Substitutions in a minibinder against a DUF4265 domain-containing protein

The target is a DUF4265 domain-containing protein from Microcoleaceae, or possibly one domain of it.

Target sequence: MKFKGSIEPNCDGFEELFEAVVSQLAGSETQLAVWLLQNNIDFSLIEPQPIGAESPFPASNSVLAGSSLLIKLDSSNVEKVVQLFTDNDRLGFEILHIEIEAKGFVQFAAYDHFSAVFFGHEISLEMLEALQSREIIEGYQIFDSNEL

Starting binder sequence: MKFKVLHENPKYSEEKVEEIREIAEEIIEENDVKLPKDEIVPVIFKRKGKRYVVYAYLDKDGKPKMYLPGEKPIDIVLPGYKISALRLVVNLD

Predicted complex (target, then binder):
């Protein structure tokens, strides 16, 4: 799995970062996987599917623990997904991991309660610059192209 | 109880890692938390406008350990543990 870089979000910026990312990535072939600490969030409005025996994601992260749900992410459900994921500070507490795959690669990942956040090539640097100028993120780093 | 810290994140100096450990230990002690076997307890705190996540657990010998997240998800670093529903969230600002 190749990430283009990492993001350092501000602690009050998780929700806006997530919204910007899902809005940019949503499409007919975009999938979002979420890992929950407890199965107490009702995702029925966005029609989740259980993750299959093998992750569609090309890295060892396919062995992540916990409950896993797979959601098709398109323009028709982005607003509902954002509402469900950002309610009651879920991004920092209830949600352990998020991965978003588009075009055969994981384009966004937030691991360990948003402590480690990575982005792929489909994430616009212009979007990240805008988020940084609004102090939603502290910054981002672009990796050497062959390190991940 | 004194925790030993395992971390992969190169952005923290040894002094910063020790500071994070001391704060997390104090949070655990002040909340009278008894670490469960085979479970990882998240300790999440905010201090001086920065948020820290620390995972506290007992190793196979029952000794207290802390893991500071790096680039790999906790599930890969500590296989065989589940994440506890018990978690500590503290604002120190």
């Amino acid at each position: 799995m190749k990430f283009k870089g990492s993001i350092e979000p501000n602690c009050d910026g998780f929700e806006e970062l997530f919204e910007a990312v899902v809005s940019q990535l949503a499409g007919s072939e975009t999938q979002l996987a979420v890992w929950l600490l407890q199965n107490n969030i009702d995702f029925s409005l966005i029609e989740p599917q259980p993750i299959g025996a093998e992750s569609p994601f090309p890295a060892s992260n396919s062995v992540l623990a916990g409950s896993s749900l797979l959601i098709k992410l398109d323009s028709s459900n982005v607003e509902k997904v954002v509402q469900l994921f950002t309610d009651n500070d879920r991004l920092g507490f209830e949600i352990l991991h998020i991965e978003i795959e588009a075009k055969g690669f994981v384009q966004f990942a937030a691991y360990d309660h948003f402590s480690a956040v990575f982005f792929g090539h489909e994430i616009s640097l212009e979007m990240l610059e805008a988020l940084q100028s609004r102090e939603i993120i502290e910054g981002y780093q672009i990796f050497d192209s062959n390190e991940l | 109880m004194k925790f030993k810290v395992l971390h992969e994140n190169p952005k923290y100096s040894e002094e910063k890692v020790e500071e994070i450990r001391e704060i997390a230990e104090e949070i655990i002690e002040e909340n009278d938390v008894k670490l469960p076997k085979d479970e990882i307890v998240p300790v999440i705190f905010k201090r001086k406008g920065k948020r820290y996540v620390v995972y506290a657990y007992l190793d196979k010998d029952g000794k207290p350990k802390m893991y500071l997240p790096g680039e790999k998800p906790i599930d890969i670093v500590l296989p065989g543990y589940k994440i506890s529903a018990l978690r500590l969230v503290v604002n120190l600002d």

All the structures and effects here are computed predictions, and none has been checked by experiment.

The first variant carries I74→V in a binder loop, and the model suggests that it leaves affinity for the target about where it was. I74 rests against the target's D112 and hydrogen-bonds to it through its own backbone, and valine keeps both interactions. A backbone bond needs no particular side chain, which probably explains why losing a carbon matters so little. The starting sequence remains the working design.

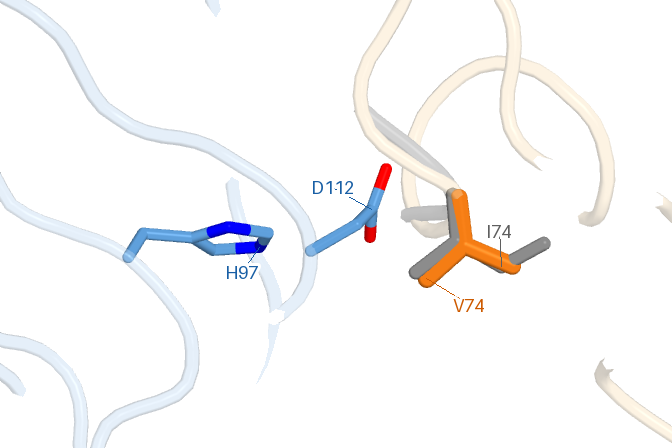
I74→V beside the target's H97 and D112, with the old side chain in gray, the new one in orange and target residues in blue. The close-ups each come from a single predicted structure, whose polar contacts are dashed; only those that persist from model to model count as bonds in the text.

The predicted affinity of the P73→G variant, set against the working design, comes out far behind. In the same binder loop, P73 sits against the target's L64 and Y111, while with glycine the model cannot place the binder with confidence. Proline offers a nonpolar ring and restricts the backbone, and glycine does neither. Either loss could be responsible, and this substitution cannot separate them. Proline stays.

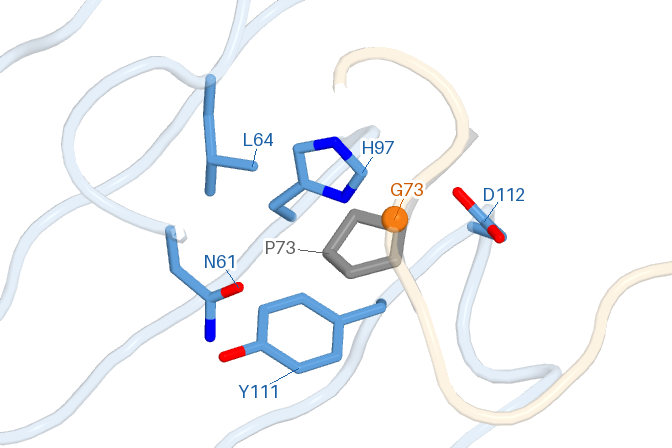
P73→G laid onto the working design's pose, near the target's L64, H97, Y111 and D112.

With G70→K included, the binder is expected to track the working design closely. This loop glycine only grazes the target's A116, and lysine does little more, brushing A116 and F118. Elsewhere some contacts are traded: the binder's R51, for example, gains the target's F93 but loses C11 and a hydrogen bond to the H113 backbone. Position 70 seems peripheral enough to accommodate a long, charged side chain without profiting from it, and the substitution is not kept.

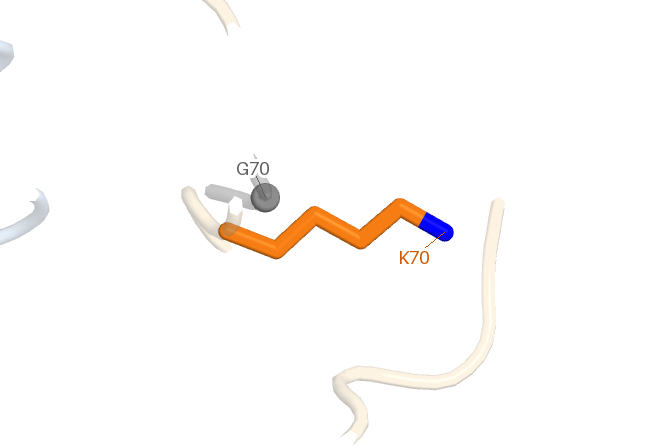
G70→K, with no target residue near enough to be drawn.

For P69→F, the model suggests lower affinity than before. The binder's loop residue P69 lies against the target's D112 and S115, and the phenylalanine variant has no reliable bound structure. A large aromatic group may fit poorly against these small polar residues, or the loop may depend on proline to hold its shape. The working design is unchanged.

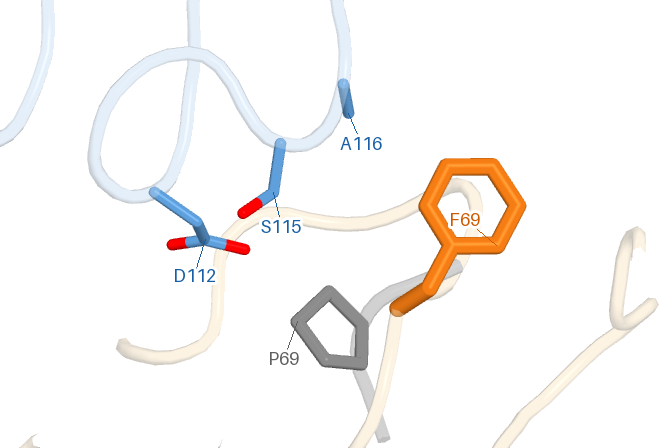
P69→F near the target's D112, S115 and A116.

The E71→V variant comes out about even with the working design in predicted affinity. The binder's E71, also in the loop, has only a glancing contact with the target's F118, and valine skims both A116 and F118. Removing the negative charge apparently costs nothing, but a short nonpolar side chain earns nothing either. Valine is not carried forward.

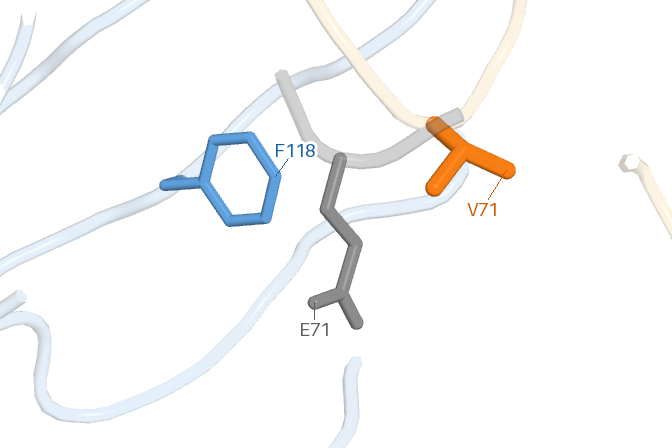
E71→V beside the target's F118.

A binder with K72→H should, by the model's estimate, bind much like the working design. Lysine at this loop position hardly reaches the target's D112, and the same goes for histidine. A lysine near an aspartate might look useful, but no salt bridge is modelled, so there is probably little to lose by swapping it for a mostly neutral ring. K72 is retained.

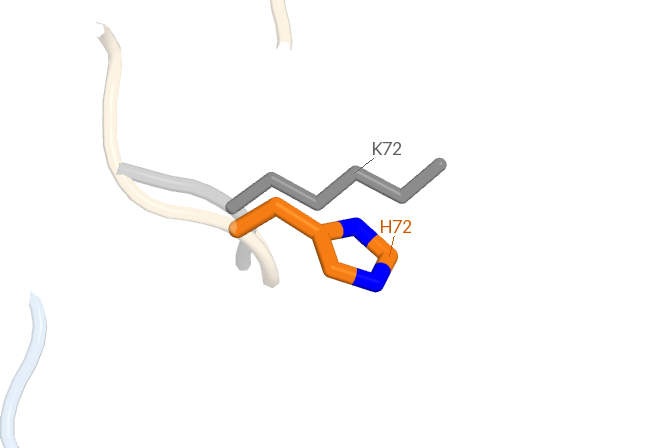
K72→H, with no target residue close enough to appear.

The model suggests that D75→Y leaves affinity far lower than before. The binder's D75 is a well-connected loop residue: it lies against the target's L64, A65 and H97, and hydrogen-bonds to H97 and to the backbone of A65. It also sits near a like charge, the target's D112. Tyrosine removes that possible repulsion, yet no convincing complex is found. The likely reading is that a short hydrogen-bond acceptor suits this spot well enough to outweigh the nearby charge. Aspartate stays.

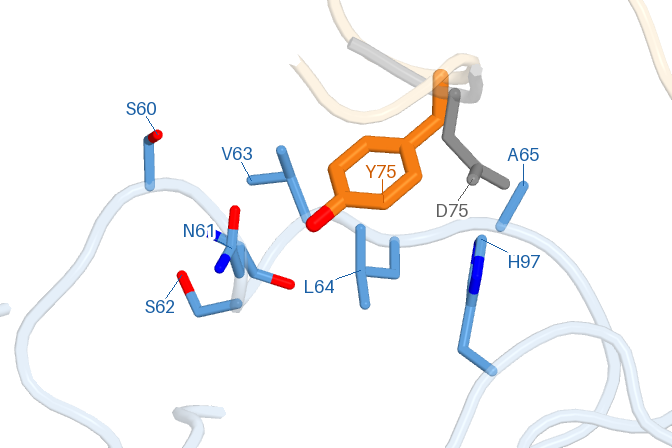
D75→Y laid onto the working design's pose, near the target's N61, V63, L64, A65 and H97.

Set against the working design, the predicted affinity of the R87→M variant comes out far ahead. R87, on the binder's fourth strand, leans on the target's F93 and forms a salt bridge with E94. Methionine gives up the salt bridge, keeps F93 and adds contact with the target's H113, while the binder's Y55 gains a hydrogen bond to the backbone of the target's D112.

Why might losing a salt bridge help? Exposed ion pairs often contribute little, because both partners interact well with water when apart. The binder's I44 and V89 also meet F93, so a flexible nonpolar side chain plausibly completes a hydrophobic patch without the cost of partly burying a charge. This variant becomes the working design.

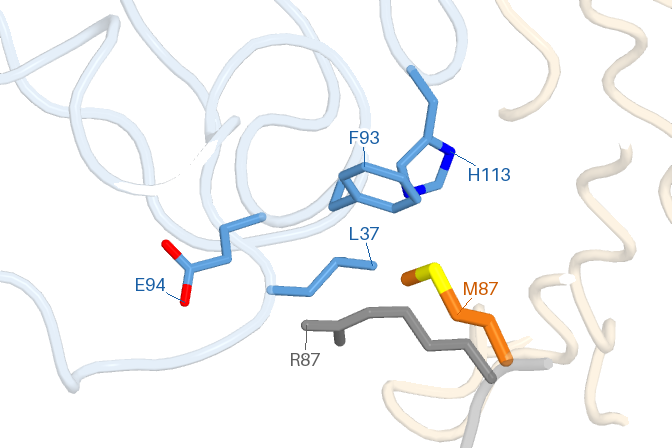
R87→M among the target's L37, F93, E94 and H113.

With D75→M added, the binder is predicted to fall far short of the new working design. Methionine still touches the target's L64 and A65, but it loses contact with H97 and both of aspartate's hydrogen bonds. Taken with the tyrosine variant, this suggests that filling the space is not enough and that the polar interactions are what count. The substitution is dropped.

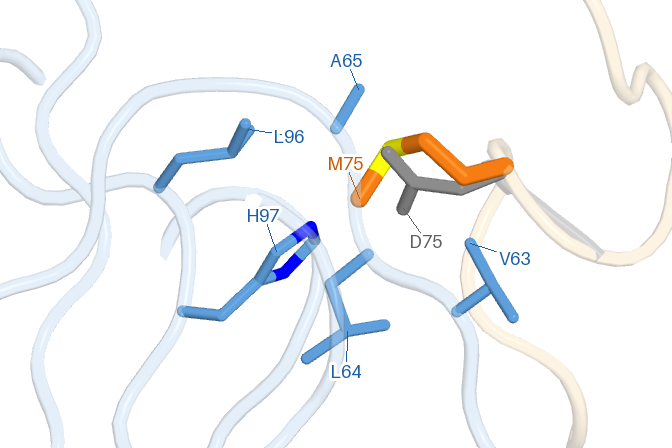
D75→M beside the target's V63, L64, A65, L96 and H97.

According to the model, Y55→Q sharply reduces affinity. On the binder's second strand, Y55 lies against the target's D112 and H113, hydrogen-bonding to H113 and to the D112 backbone. Glutamine makes only marginal contact with either. It can form hydrogen bonds in principle, but it seems to lack the reach and the broad, rigid surface that tyrosine supplies. Y55 is kept.

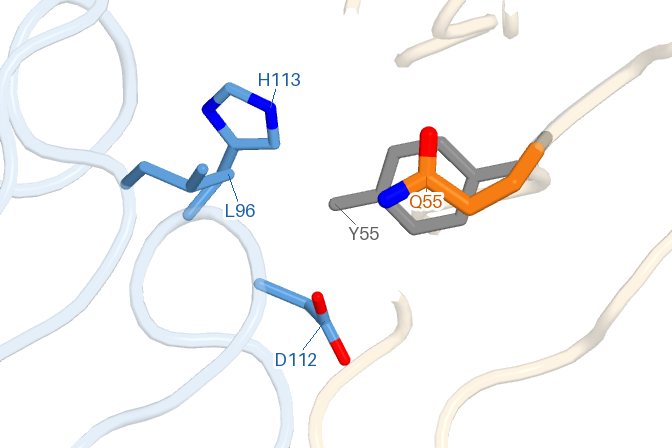
Y55→Q near the target's L96, D112 and H113.

The K46→D variant comes out far behind the working design in computed affinity. K46, on the binder's first strand, touches the target's C11 and, in the working design, forms a salt bridge with D12. With aspartate there is no dependable pose. The substitution shortens the side chain and puts a negative charge near the negative D12, so it probably turns attraction into repulsion. That is a harsher test than simply removing a salt bridge, and lysine stays.

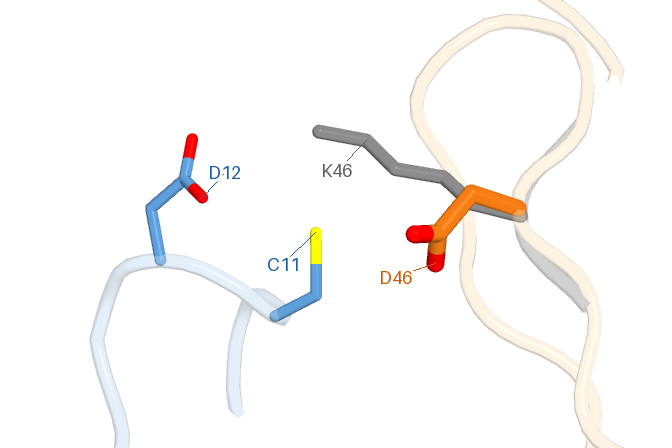
K46→D laid onto the working design's pose, beside the target's C11 and D12.

As long as Y55→I is included, the binder is expected to underperform the working design by a wide margin. Tyrosine's packing and hydrogen bonds at the target's D112 and H113 give way to a complex the model cannot settle on. Isoleucine suits a strand, but it is shorter and has no polar tip. Since neither polar glutamine nor nonpolar isoleucine can stand in, the site seems to favor tyrosine's combination of ring and hydroxyl, and it is left in place.

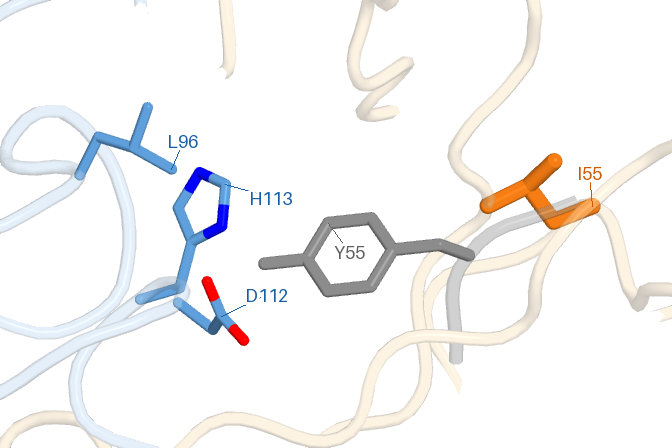
Y55→I laid onto the working design's pose, near the target's L96, D112 and H113.

The model suggests that P69→R lowers affinity. Arginine hydrogen-bonds to the backbone of the target's S115 and lies against S115 and A116, but it gives up proline's contact with D112. A new hydrogen bond is therefore no guarantee of a gain. Both phenylalanine and arginine are larger than proline and free up the backbone, so a compact residue that constrains the loop may be what matters. P69 remains.

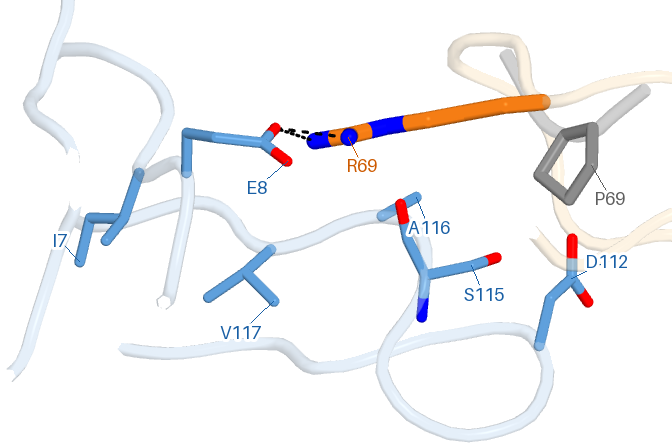
P69→R near the target's E8, D112, S115 and A116.

In predicted affinity, the R51→Y variant trails the working design badly. From the binder's second strand, R51 runs along the target's C11, F14 and G92 and hydrogen-bonds to the backbones of G92 and H113. The tyrosine variant cannot be positioned with any confidence. Arginine has a flexible stem for packing and a tip that can donate to several backbone carbonyls at once, an arrangement that a stiff ring with one hydroxyl is unlikely to reproduce. Arginine is retained.

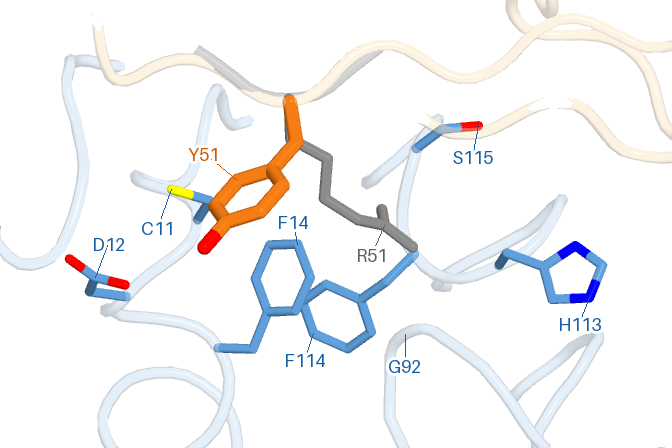
R51→Y laid onto the working design's pose, among the target's C11, F14, G92 and H113.

With E71→K, the binder is predicted to stay level with the working design. Lysine, like glutamate, only brushes the target's F118. Reversing the charge has no clear effect, which agrees with the valine variant in suggesting that charge is unimportant at this position. The substitution is not adopted.

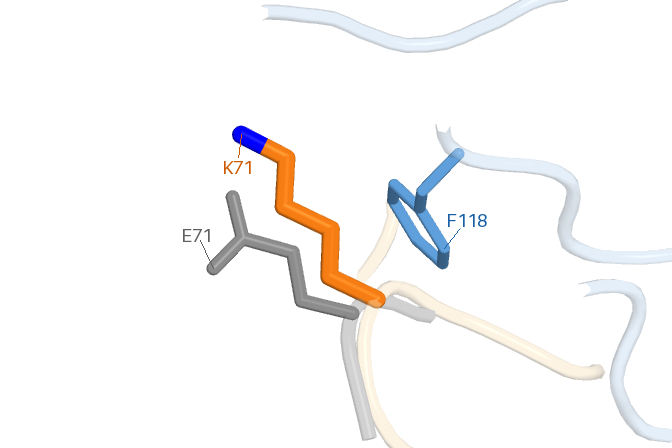
E71→K beside the target's F118.

The model puts affinity much lower with D75→V. Aspartate's hydrogen bonds to the target's H97 and A65 backbone are impossible for a valine side chain, and no trustworthy complex emerges. Valine is close to aspartate in size, so excess bulk is unlikely to be the whole problem here. What tyrosine, methionine and valine all lack is a short carboxylate, and D75 stays.

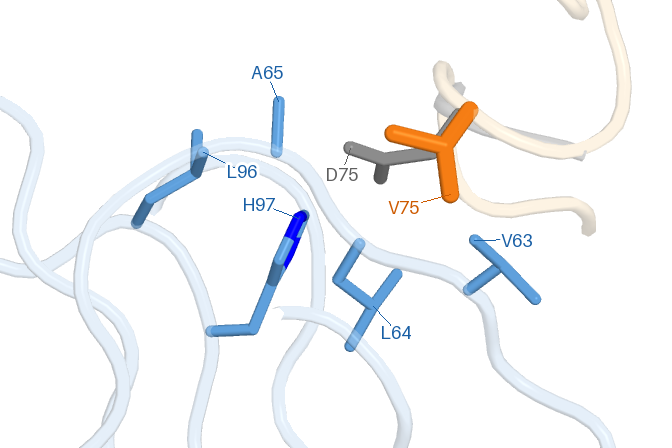
D75→V beside the target's V63, L64, A65, L96 and H97.

The modelled affinity of the P42→T variant comes out ahead of the working design. P42, on the binder's first strand, rests on the target's H113, whereas threonine scarcely meets it. The binder's V53 picks up contact with H113, and its Y55 loses its H113 interactions and trades the hydrogen bond to the D112 backbone for one to the side chain. These exchanges do not obviously explain the gain. Threonine suits a strand better than proline and restores a backbone NH, so the benefit may lie in the binder's own fold. This variant becomes the working design, with both T42 and M87.

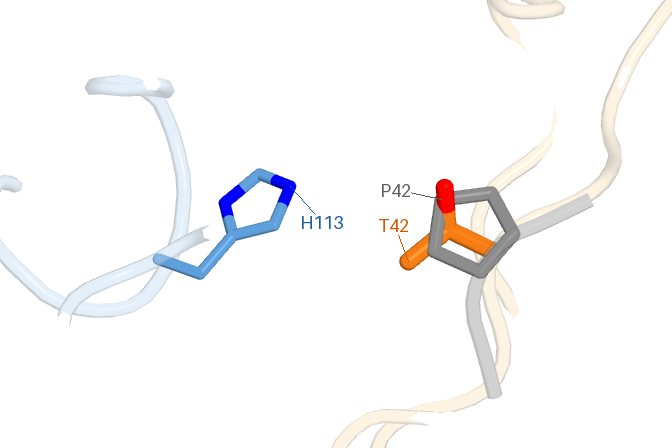
P42→T beside the target's H113.

With E71→W included, the binder is expected to outbind the working design. Where glutamate grazes only the target's F118, tryptophan lightly touches Y111, A116 and F118. Its broad ring may cover some of this largely nonpolar surface in a way that valine and lysine do not, although contacts this faint leave the reason uncertain. The substitution is carried forward.

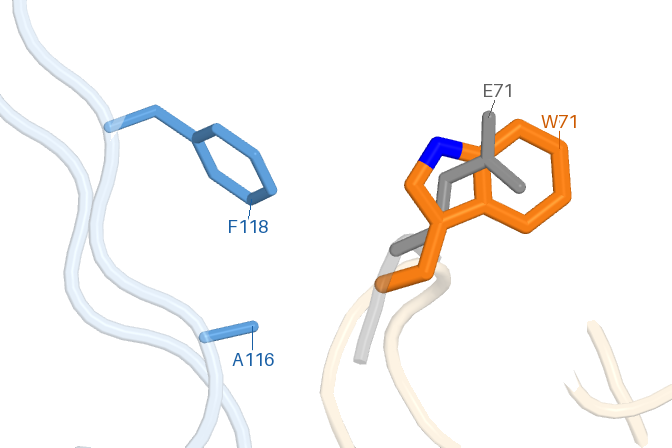
E71→W near the target's A116 and F118.

The best design overall combines P42→T, E71→W and R87→M. It has a confidently modelled interface and is predicted to bind far better than the starting binder.

Final binder sequence: MKFKVLHENPKYSEEKVEEIREIAEEIIEENDVKLPKDEIVTVIFKRKGKRYVVYAYLDKDGKPKMYLPGWKPIDIVLPGYKISALMLVVNLD

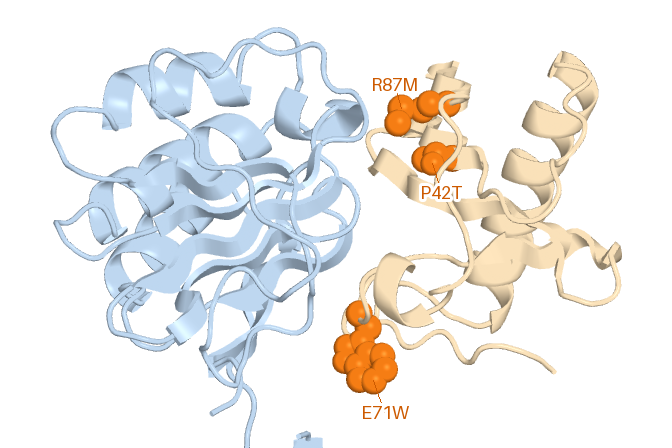
The whole final complex, with the target in pale blue, the binder in pale orange and side chains that differ from the start as orange spheres.

For this target, the predictions favor nonpolar side chains around its F93, especially methionine in place of arginine at binder position 87, alongside I44 and V89, which were not varied. They also favor specific polar partners from the binder: arginine at 51 for the target's G92 and H113 backbones, tyrosine at 55 against D112, aspartate at 75 for H97, and lysine at 46 opposite D12. The binder's loop does best with proline at 69, against the target's D112 and S115, and at 73, against L64 and Y111. Threonine at binder position 42 and tryptophan at 71 are preferred for less certain reasons, while 70, 72 and 74 tolerate the substitutions tried.

The predictions argue against a negative charge facing the target's D12, bulky residues at binder position 69, glycine at 73, and giving up the binder's R51, Y55 or D75.